Interviewer: The target is a non-specific serine/threonine protein kinase from an Armatimonadota bacterium, possibly just one domain: MDYQDDVVELRIPRKPEYVSVARLAVSGIAGRMDFSYDEVEDIKLAMGEACTSAMKDVAPEFAASPLTVRYEREAQRLTIEVINPGGARSTSKAPESLPPDEPISRLLMEVLMAEVDVFEDADRNLHVRMVKYASREDE

The starting nanobody, numbered sequentially, is: EVQLVESGGGLVQAGGSLGLSCSASGLDLSRYAVGWYRQAPGKQREFVARILASGRIDYADTVKGRFTISRDNAKNTVYLQMNSLKPEDTAVYYCSSIVGLYDAYWGQGTLVTVSS

In silico complex, binder last:
């Protein structure tokens, strides 16, 4: 049975220069889909923010663990997951090093993408999952 | 202020059923993924079930076919229906959601005891 199940996974080091690799990958994938230029730029911005945010305040035991960026293409839907080992923090965590600005980052992603979900998987990796739909044209 | 509150725990015999609820204040559960987790004494917390804002659902392999997660947006409540309960399901059950990108909020937990 033939599936529309195109999946690409990248593993990138926790270094900001590798976010550009993830951006190039999503540009190539989204460029093969029915997105406008502005929609592709929104996708790149949202994914880049998720990656950059995942590189901050990393628990020491996860500092050498790379991020995984997963792209899943379906006919009218692009799903992007940034998978971050050790990413979740307890609400009792003291903000000793940097003030949190994560609520603003999530709101930005929610403006740019149709769906945004944040959750832990069974292995305690934090997922930031974003979905963009190719807009239904007045057909 | 975000608060999650679990309820519905109790003592039940093996083979029985129990329904758990997770109610939220300060958080619109229709817009957030909500997960159920459990922790037995002396064991690590483990994932049980998750419902995404989109309505997508994931289950741990150990509960598939026996547990059902659902959401009632009007009541801002997520449910976990647990059927065919086994003594191995004995644990404190927690609901949790991530606010922002990192901040995990947890309920206080509700104890489920399954006797043989």
């Amino acid at each position: 049975m033939d599936y529309q199940d195109d999946v690409v996974e990248l593993r990138i080091p926790r270094k900001p220069e590798y976010v550009s690799v993830a951006r190039l990958a999503v540009s190539g994938i989204a460029g093969r889909m029915d997105f406008s230029y502005d929609e592709v730029e929104d996708i790149k911005l949202a994914m880049g923010e998720a990656c950059t945010s995942a590189m901050k305040d990393v628990a020491p035991e996860f500092a050498a663990s790379p991020l995984t960026v997963r792209y899943e293409r379906e006919a009218q839907r692009l799903t992007i997951e940034v998978i971050n080992p050790g990413g979740a923090r307890s609400t009792s965590k003291a903000p000793e090093s940097l003030p949190p600005d994560e609520p603003i980052s999530r709101l930005l992603m929610e403006v740019l993408m149709a769906e945004v979900d944040v959750f832990e998987d069974a292995d305690r990796n934090l997922h930031v999952r974003m979905v963009k739909y190719a807009s239904r044209e007045d057909e | 202020e975000v608060q999650l509150v679990e309820s519905g725990g109790g003592l039940v015999q093996a083979g029985g059923s129990l329904g758990l609820s997770c109610s939220a204040s300060g958080l619109d559960l229709s817009r957030y993924a909500v997960g159920w987790y459990r922790q037995a004494p002396g064991k690590q917390r483990e994932f049980v079930a998750r419902i995404l804002a989109s309505g997508r659902i994931d289950y741990a392999d150990t509960v598939k076919g026996r547990f059902t997660i659902s959401r009632d947006n009007a009541k801002n409540t997520v449910y976990l229906q647990m059927n065919s309960l086994k003594p191995e399901d004995t644990a404190v059950y927690y609901c949790s959601s991530i606010v922002g990108l990192y901040d995990a909020y947890w309920g206080q937990g509700t104890l489920v005891t399954v006797s043989s």

Designer: All structures and effects here are computed predictions, and none has been confirmed experimentally.

Interviewer: The first design is R50N+I98M+L101I. In CDR2, R50 touches target F119 and hydrogen-bonds to E120's backbone. In CDR3, I98 contacts target R106, V118, F119 and L126, and L101 meets E102, R106, M109 and V128. What happens?

Designer: It is predicted to impair binding, so the start remains the baseline. N50 hardly reaches the target, M98 trades target F119 for A88, and I101 leaves R106. Nearby backbone bonds also disappear, suggesting that even similar hydrophobic shapes may unsettle CDR3.

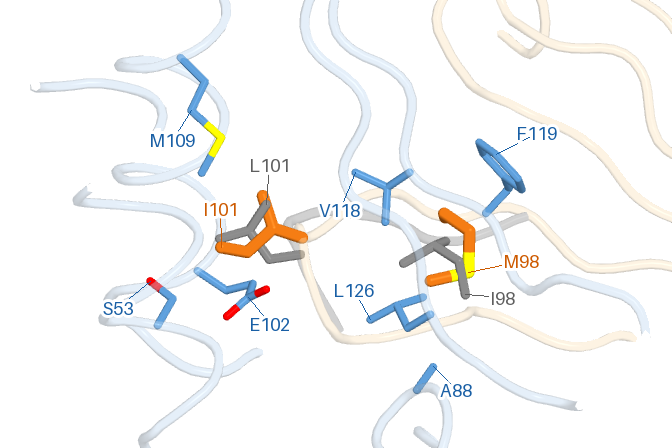
L101I and I98M near target M109, V118 and L126, with old side chains gray, new ones orange and target residues blue. Only one of the repeated predictions is pictured each time, with dashes for its possible hydrogen bonds; the discussion ignores those that don't recur across predictions.

Interviewer: What about D103W+A104Q in CDR3? D103 forms a salt bridge with target R89, and A104 pairs with the backbone of R89 and T91.

Designer: This design is more likely to bind, by the model, and becomes the baseline. W103 lies against target R89, while Q104 keeps the R89 backbone pairing. An aromatic ring against arginine may compensate for the salt bridge, though neither substitution is tested alone.

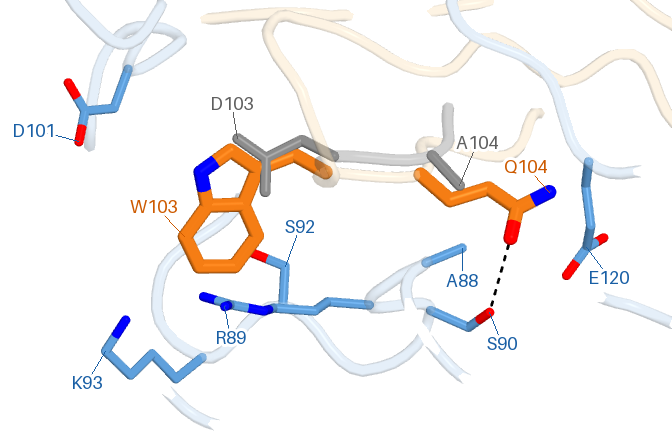
A104Q and D103W near target A88, R89 and S90.

Interviewer: And Y32N+Q104F? Y32 in CDR1 rests on target R106, and Q104 has that backbone pairing.

Designer: Binding is predicted to be greatly impaired, and the baseline stands. F104 adds contact with target A88 and E120, but N32 only grazes R106. Losing the ring against that arginine is a plausible cost.

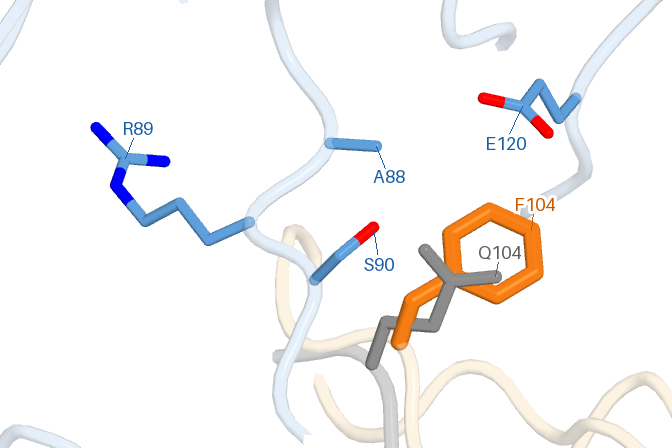
Q104F near target A88, R89 and E120.

Interviewer: Take G26S+R50K. G26 in CDR1 has no stable target contact, while R50 still meets target F119 and E120.

Designer: The pair is predicted to improve binding and is carried forward. K50 keeps the hydrogen bond to target E120, and S26 remains off the interface. The contacts don't explain the gain.

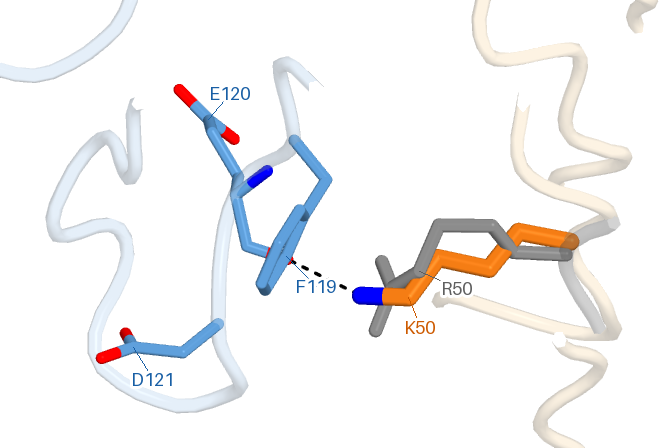
R50K near target F119, E120 and D121.

Interviewer: How about A53L+I98Y? The backbone of A53 in CDR2 bonds to target D117, and I98 sits against A88, V118, F119 and L126.

Designer: By the model, it is far less likely to bind, so the baseline holds. No reliable arrangement of the complex emerges. Tyrosine may be too large for that hydrophobic patch, though L53 could also contribute.

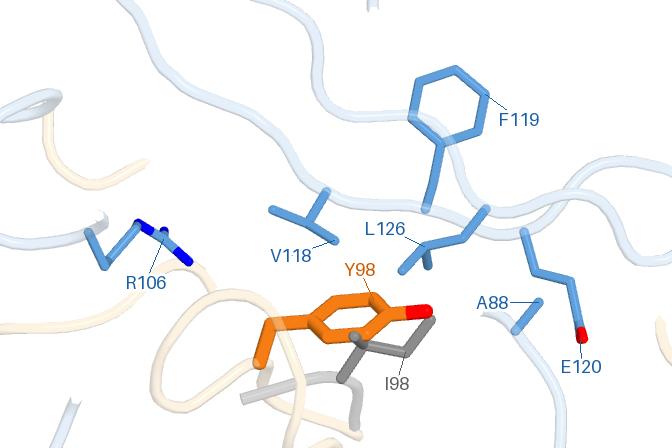
I98Y near target V118, F119 and L126.

Interviewer: Consider S54E+V99W+Y105V. S54 in CDR2 hydrogen-bonds to target D117. In CDR3, V99 brushes target L98 and E102, and Y105 covers P95, E96 and L98.

Designer: These are predicted to improve binding, and all join the baseline. E54 gains a salt bridge to target R129, despite lying near negatively charged D117. W99 spreads over target L98, D101, E102 and P103 and bonds to P99's backbone, while V105 retains L98. The broad ring on this proline-rich loop and the new charge pair may both help.

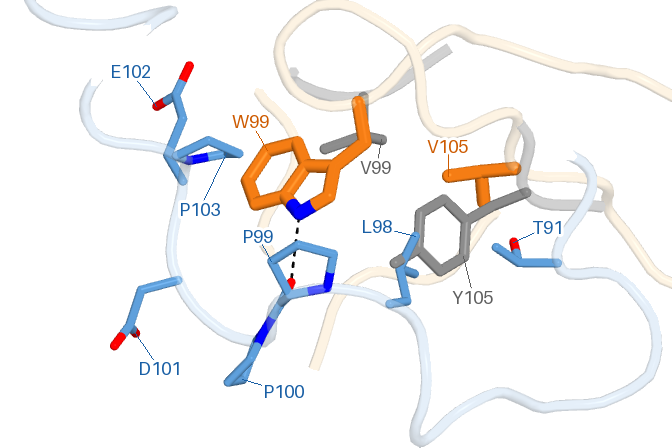
V99W and Y105V near target L98, P99, E102 and P103.

Interviewer: What does Y32F+Y102R do? Y32 now hydrogen-bonds to target E102 besides touching R106. Y102 in CDR3 lies against target S53 and R89, pairing with R89's backbone.

Designer: The design is less likely to bind, by the model, and is set aside. F32 keeps target R106 but lacks the hydroxyl for E102. R102 bonds to the backbone of target S53 and K56, yet brings positive charge near R89. Either the missing bond or repulsion could be responsible.

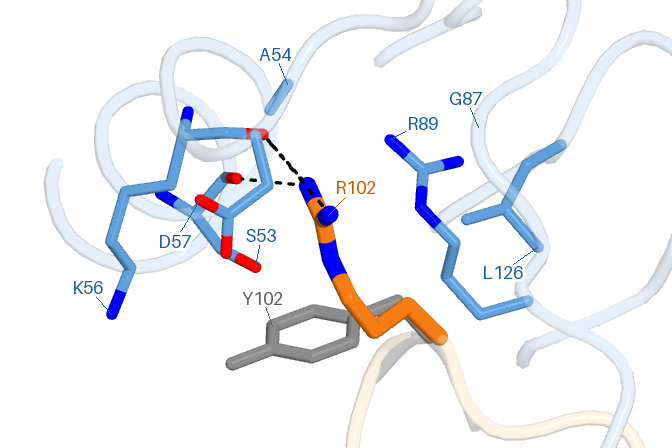
Y102R near target S53, K56 and R89.

Interviewer: And I98R+L101Y? I98 touches target V118 and L126, and L101 fits against S53, S105, R106 and M109.

Designer: A large impairment of binding is predicted, leaving the baseline unchanged. The model cannot place the nanobody with confidence. A charge and a bulky ring probably fit poorly where compact hydrophobic side chains sat.

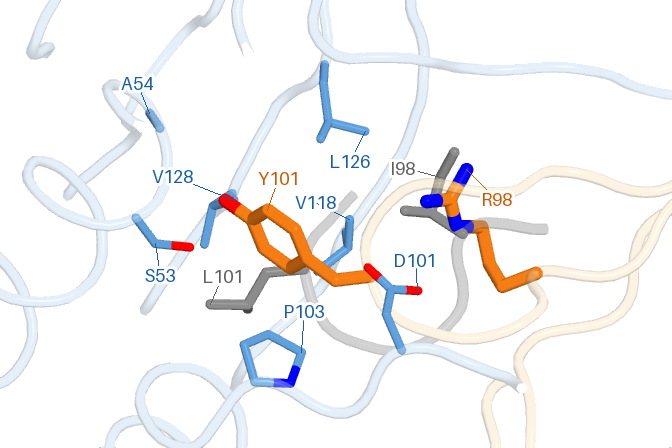
L101Y and I98R near target S53, V118 and L126.

Interviewer: What about W99K+G100W in CDR3? W99 covers the target loop from L98 to P103, and G100's backbone bonds to target R106.

Designer: It is much less likely to bind, by the model, and neither substitution stays. W100 takes over target L98, E102 and P103, but K99 finds no lasting partner, and binder R31 and Y32 lose their bonds to E102. The ring apparently cannot simply move one position along.

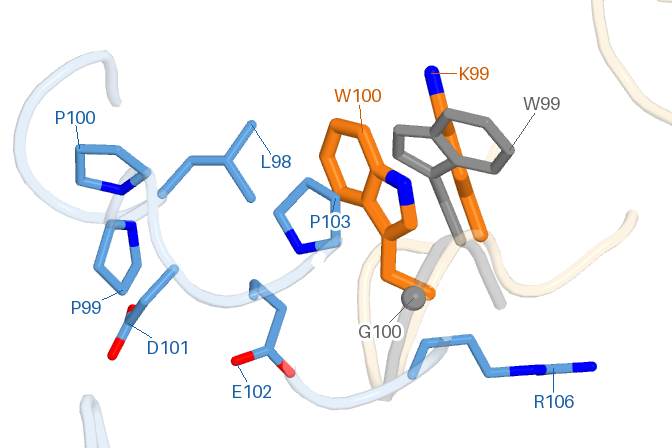
G100W and W99K near target L98, E102, P103 and R106.

Interviewer: Take A53R+Q104I. A53 has its backbone bond to target D117, while Q104 touches A88 and pairs with the backbone of R89 and T91.

Designer: This is predicted to impair binding severely, so the baseline remains. R53 gains a salt bridge to target E115, but I104 loses A88 and T91, and binder W99 loses its bond to target P99. A looser CDR3 may outweigh the added charge pair.

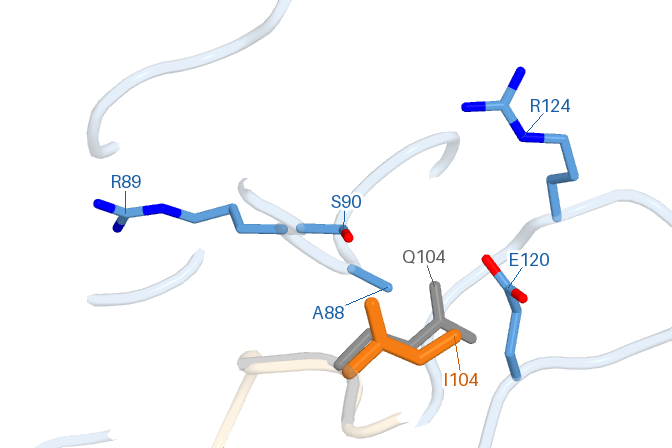
Q104I near target A88, R89 and S90.

Interviewer: How does A33W+L52Y+G100R fare? A33 in CDR1 skims target D117, V118 and F119, L52 in CDR2 rests on D117 and F119, and G100 bonds to R106.

Designer: The model makes it far less likely to bind, and it is dropped. Its placement on the target is uncertain. All three side chains grow, so crowding is a reasonable guess.

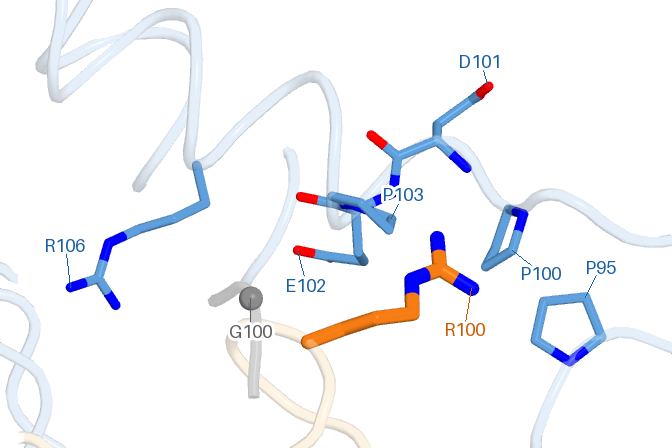
G100R near target E102, P103 and R106.

Interviewer: And Y32N+W99V+W103D? Y32 holds target E102 and R106, W99 covers the proline-rich loop, and W103 now lies on target L98, P99 and P103.

Designer: Predicted binding is heavily impaired, and the baseline stays. N32 hydrogen-bonds to target R106 and D103 restores the R89 salt bridge, but V99 hardly reaches L98. Those polar contacts seem a poor exchange for the aromatic surface removed.

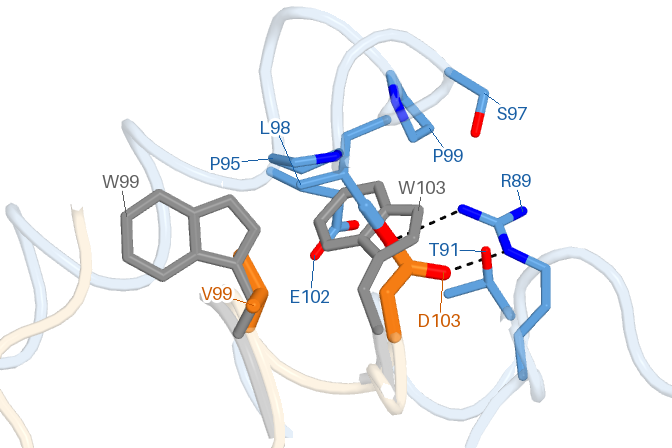
W103D and W99V near target R89, L98 and P99.

Interviewer: Consider Y32Q+A53N, with Y32 on target E102 and R106 and A53 bonded to D117.

Designer: This is far less likely to bind than the baseline, by the model, and isn't kept. N53 adds a bond to target V116's backbone, but Q32 makes only glancing contact, and binder R31 loses its salt bridge to target E102. Tyrosine may help organize that cluster, though N53 could share the blame.

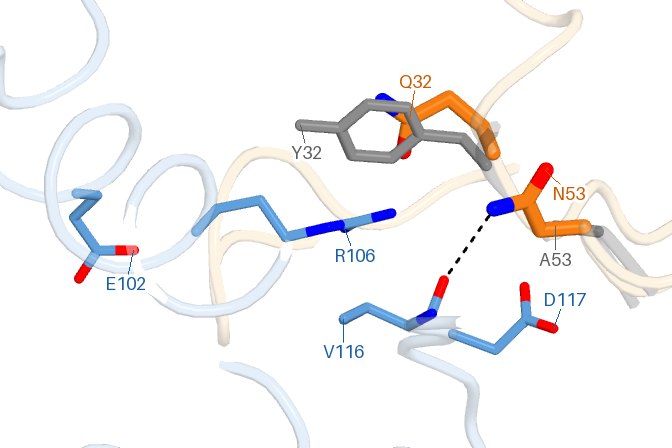
A53N and Y32Q near target E102, R106, V116 and D117.

Interviewer: What of E54R+Y102S? E54 meets target D117 and R129, and Y102 lies on S53 and R89.

Designer: They are predicted to impair binding, so the baseline is retained. R54 shifts to target A114 and E115, giving up the R129 salt bridge. S102 hydrogen-bonds to target R89 and E102, while binder R31 and Y32 lose E102. The new bonds probably don't repay those losses.

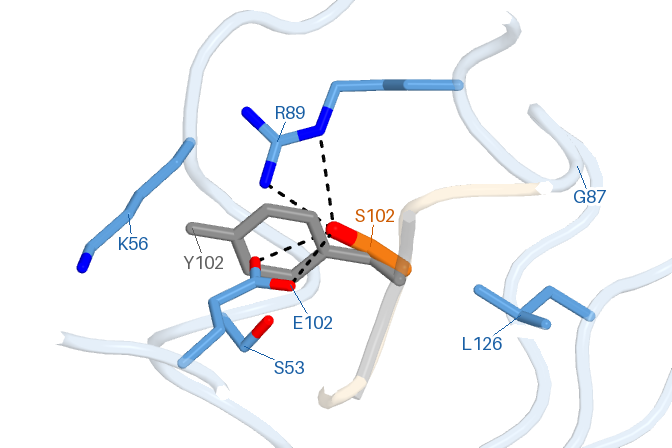
Y102S near target S53, R89 and E102.

Interviewer: And I98Q+G100W? I98 sits on target V118 and L126, and G100 bonds to R106.

Designer: By the model, binding is much less likely, and the baseline is unchanged. No dependable complex is predicted. Glutamine puts a polar group on a hydrophobic patch, and tryptophan may crowd neighboring binder W99.

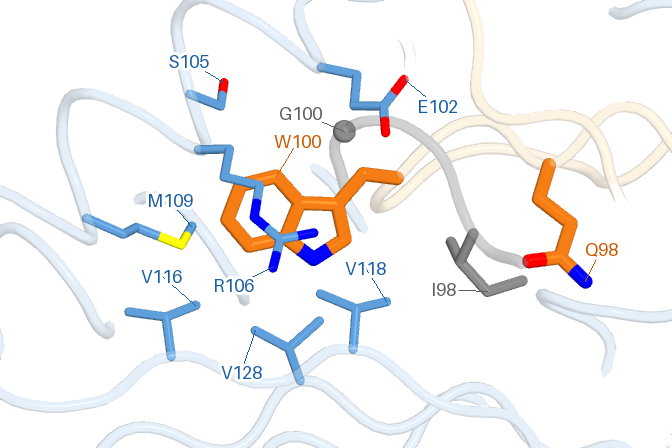
G100W and I98Q near target R106, M109 and V118.

Interviewer: Which design comes out best overall?

Designer: The one carrying G26S+R50K+S54E+V99W+D103W+A104Q+Y105V. It is far more likely to bind than the start, by the model, and its interface is confidently predicted. Its sequence is: EVQLVESGGGLVQAGGSLGLSCSASSLDLSRYAVGWYRQAPGKQREFVAKILAEGRIDYADTVKGRFTISRDNAKNTVYLQMNSLKPEDTAVYYCSSIWGLYWQVWGQGTLVTVSS

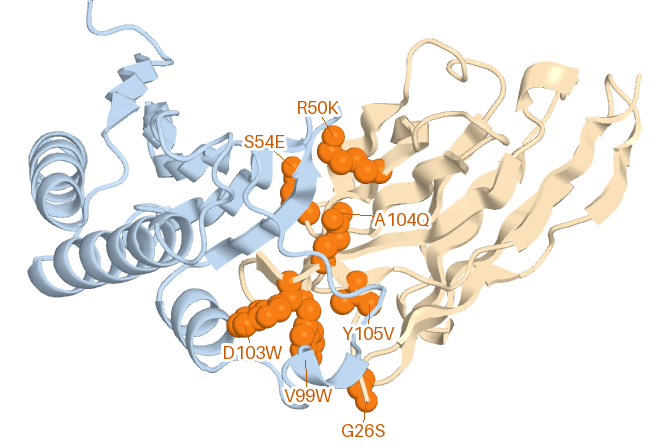
The whole final complex, with the target pale blue, the binder pale orange and side chains that differ from the start as orange spheres.

Interviewer: What does this target want from a binder?

Designer: Substitutions came in groups, so single-position preferences are inferences. In CDR3, the predictions favor compact hydrophobic residues, I98 against target V118 and L126 and L101 against M109, with glycine at 100 by target R106. They favor tryptophans at 99 and 103 over the target's proline-rich loop, and Y102 and Q104 pairing with the backbone around target R89.

Elsewhere, they favor R31 and Y32 around target E102 and R106, K50 and L52 on target F119, a small A53 by D117, and an acidic residue at 54 facing R129. They argue against bulk at binder 53 and 100, large or polar residues at 98, and trading aromatic contacts for an extra hydrogen bond or salt bridge.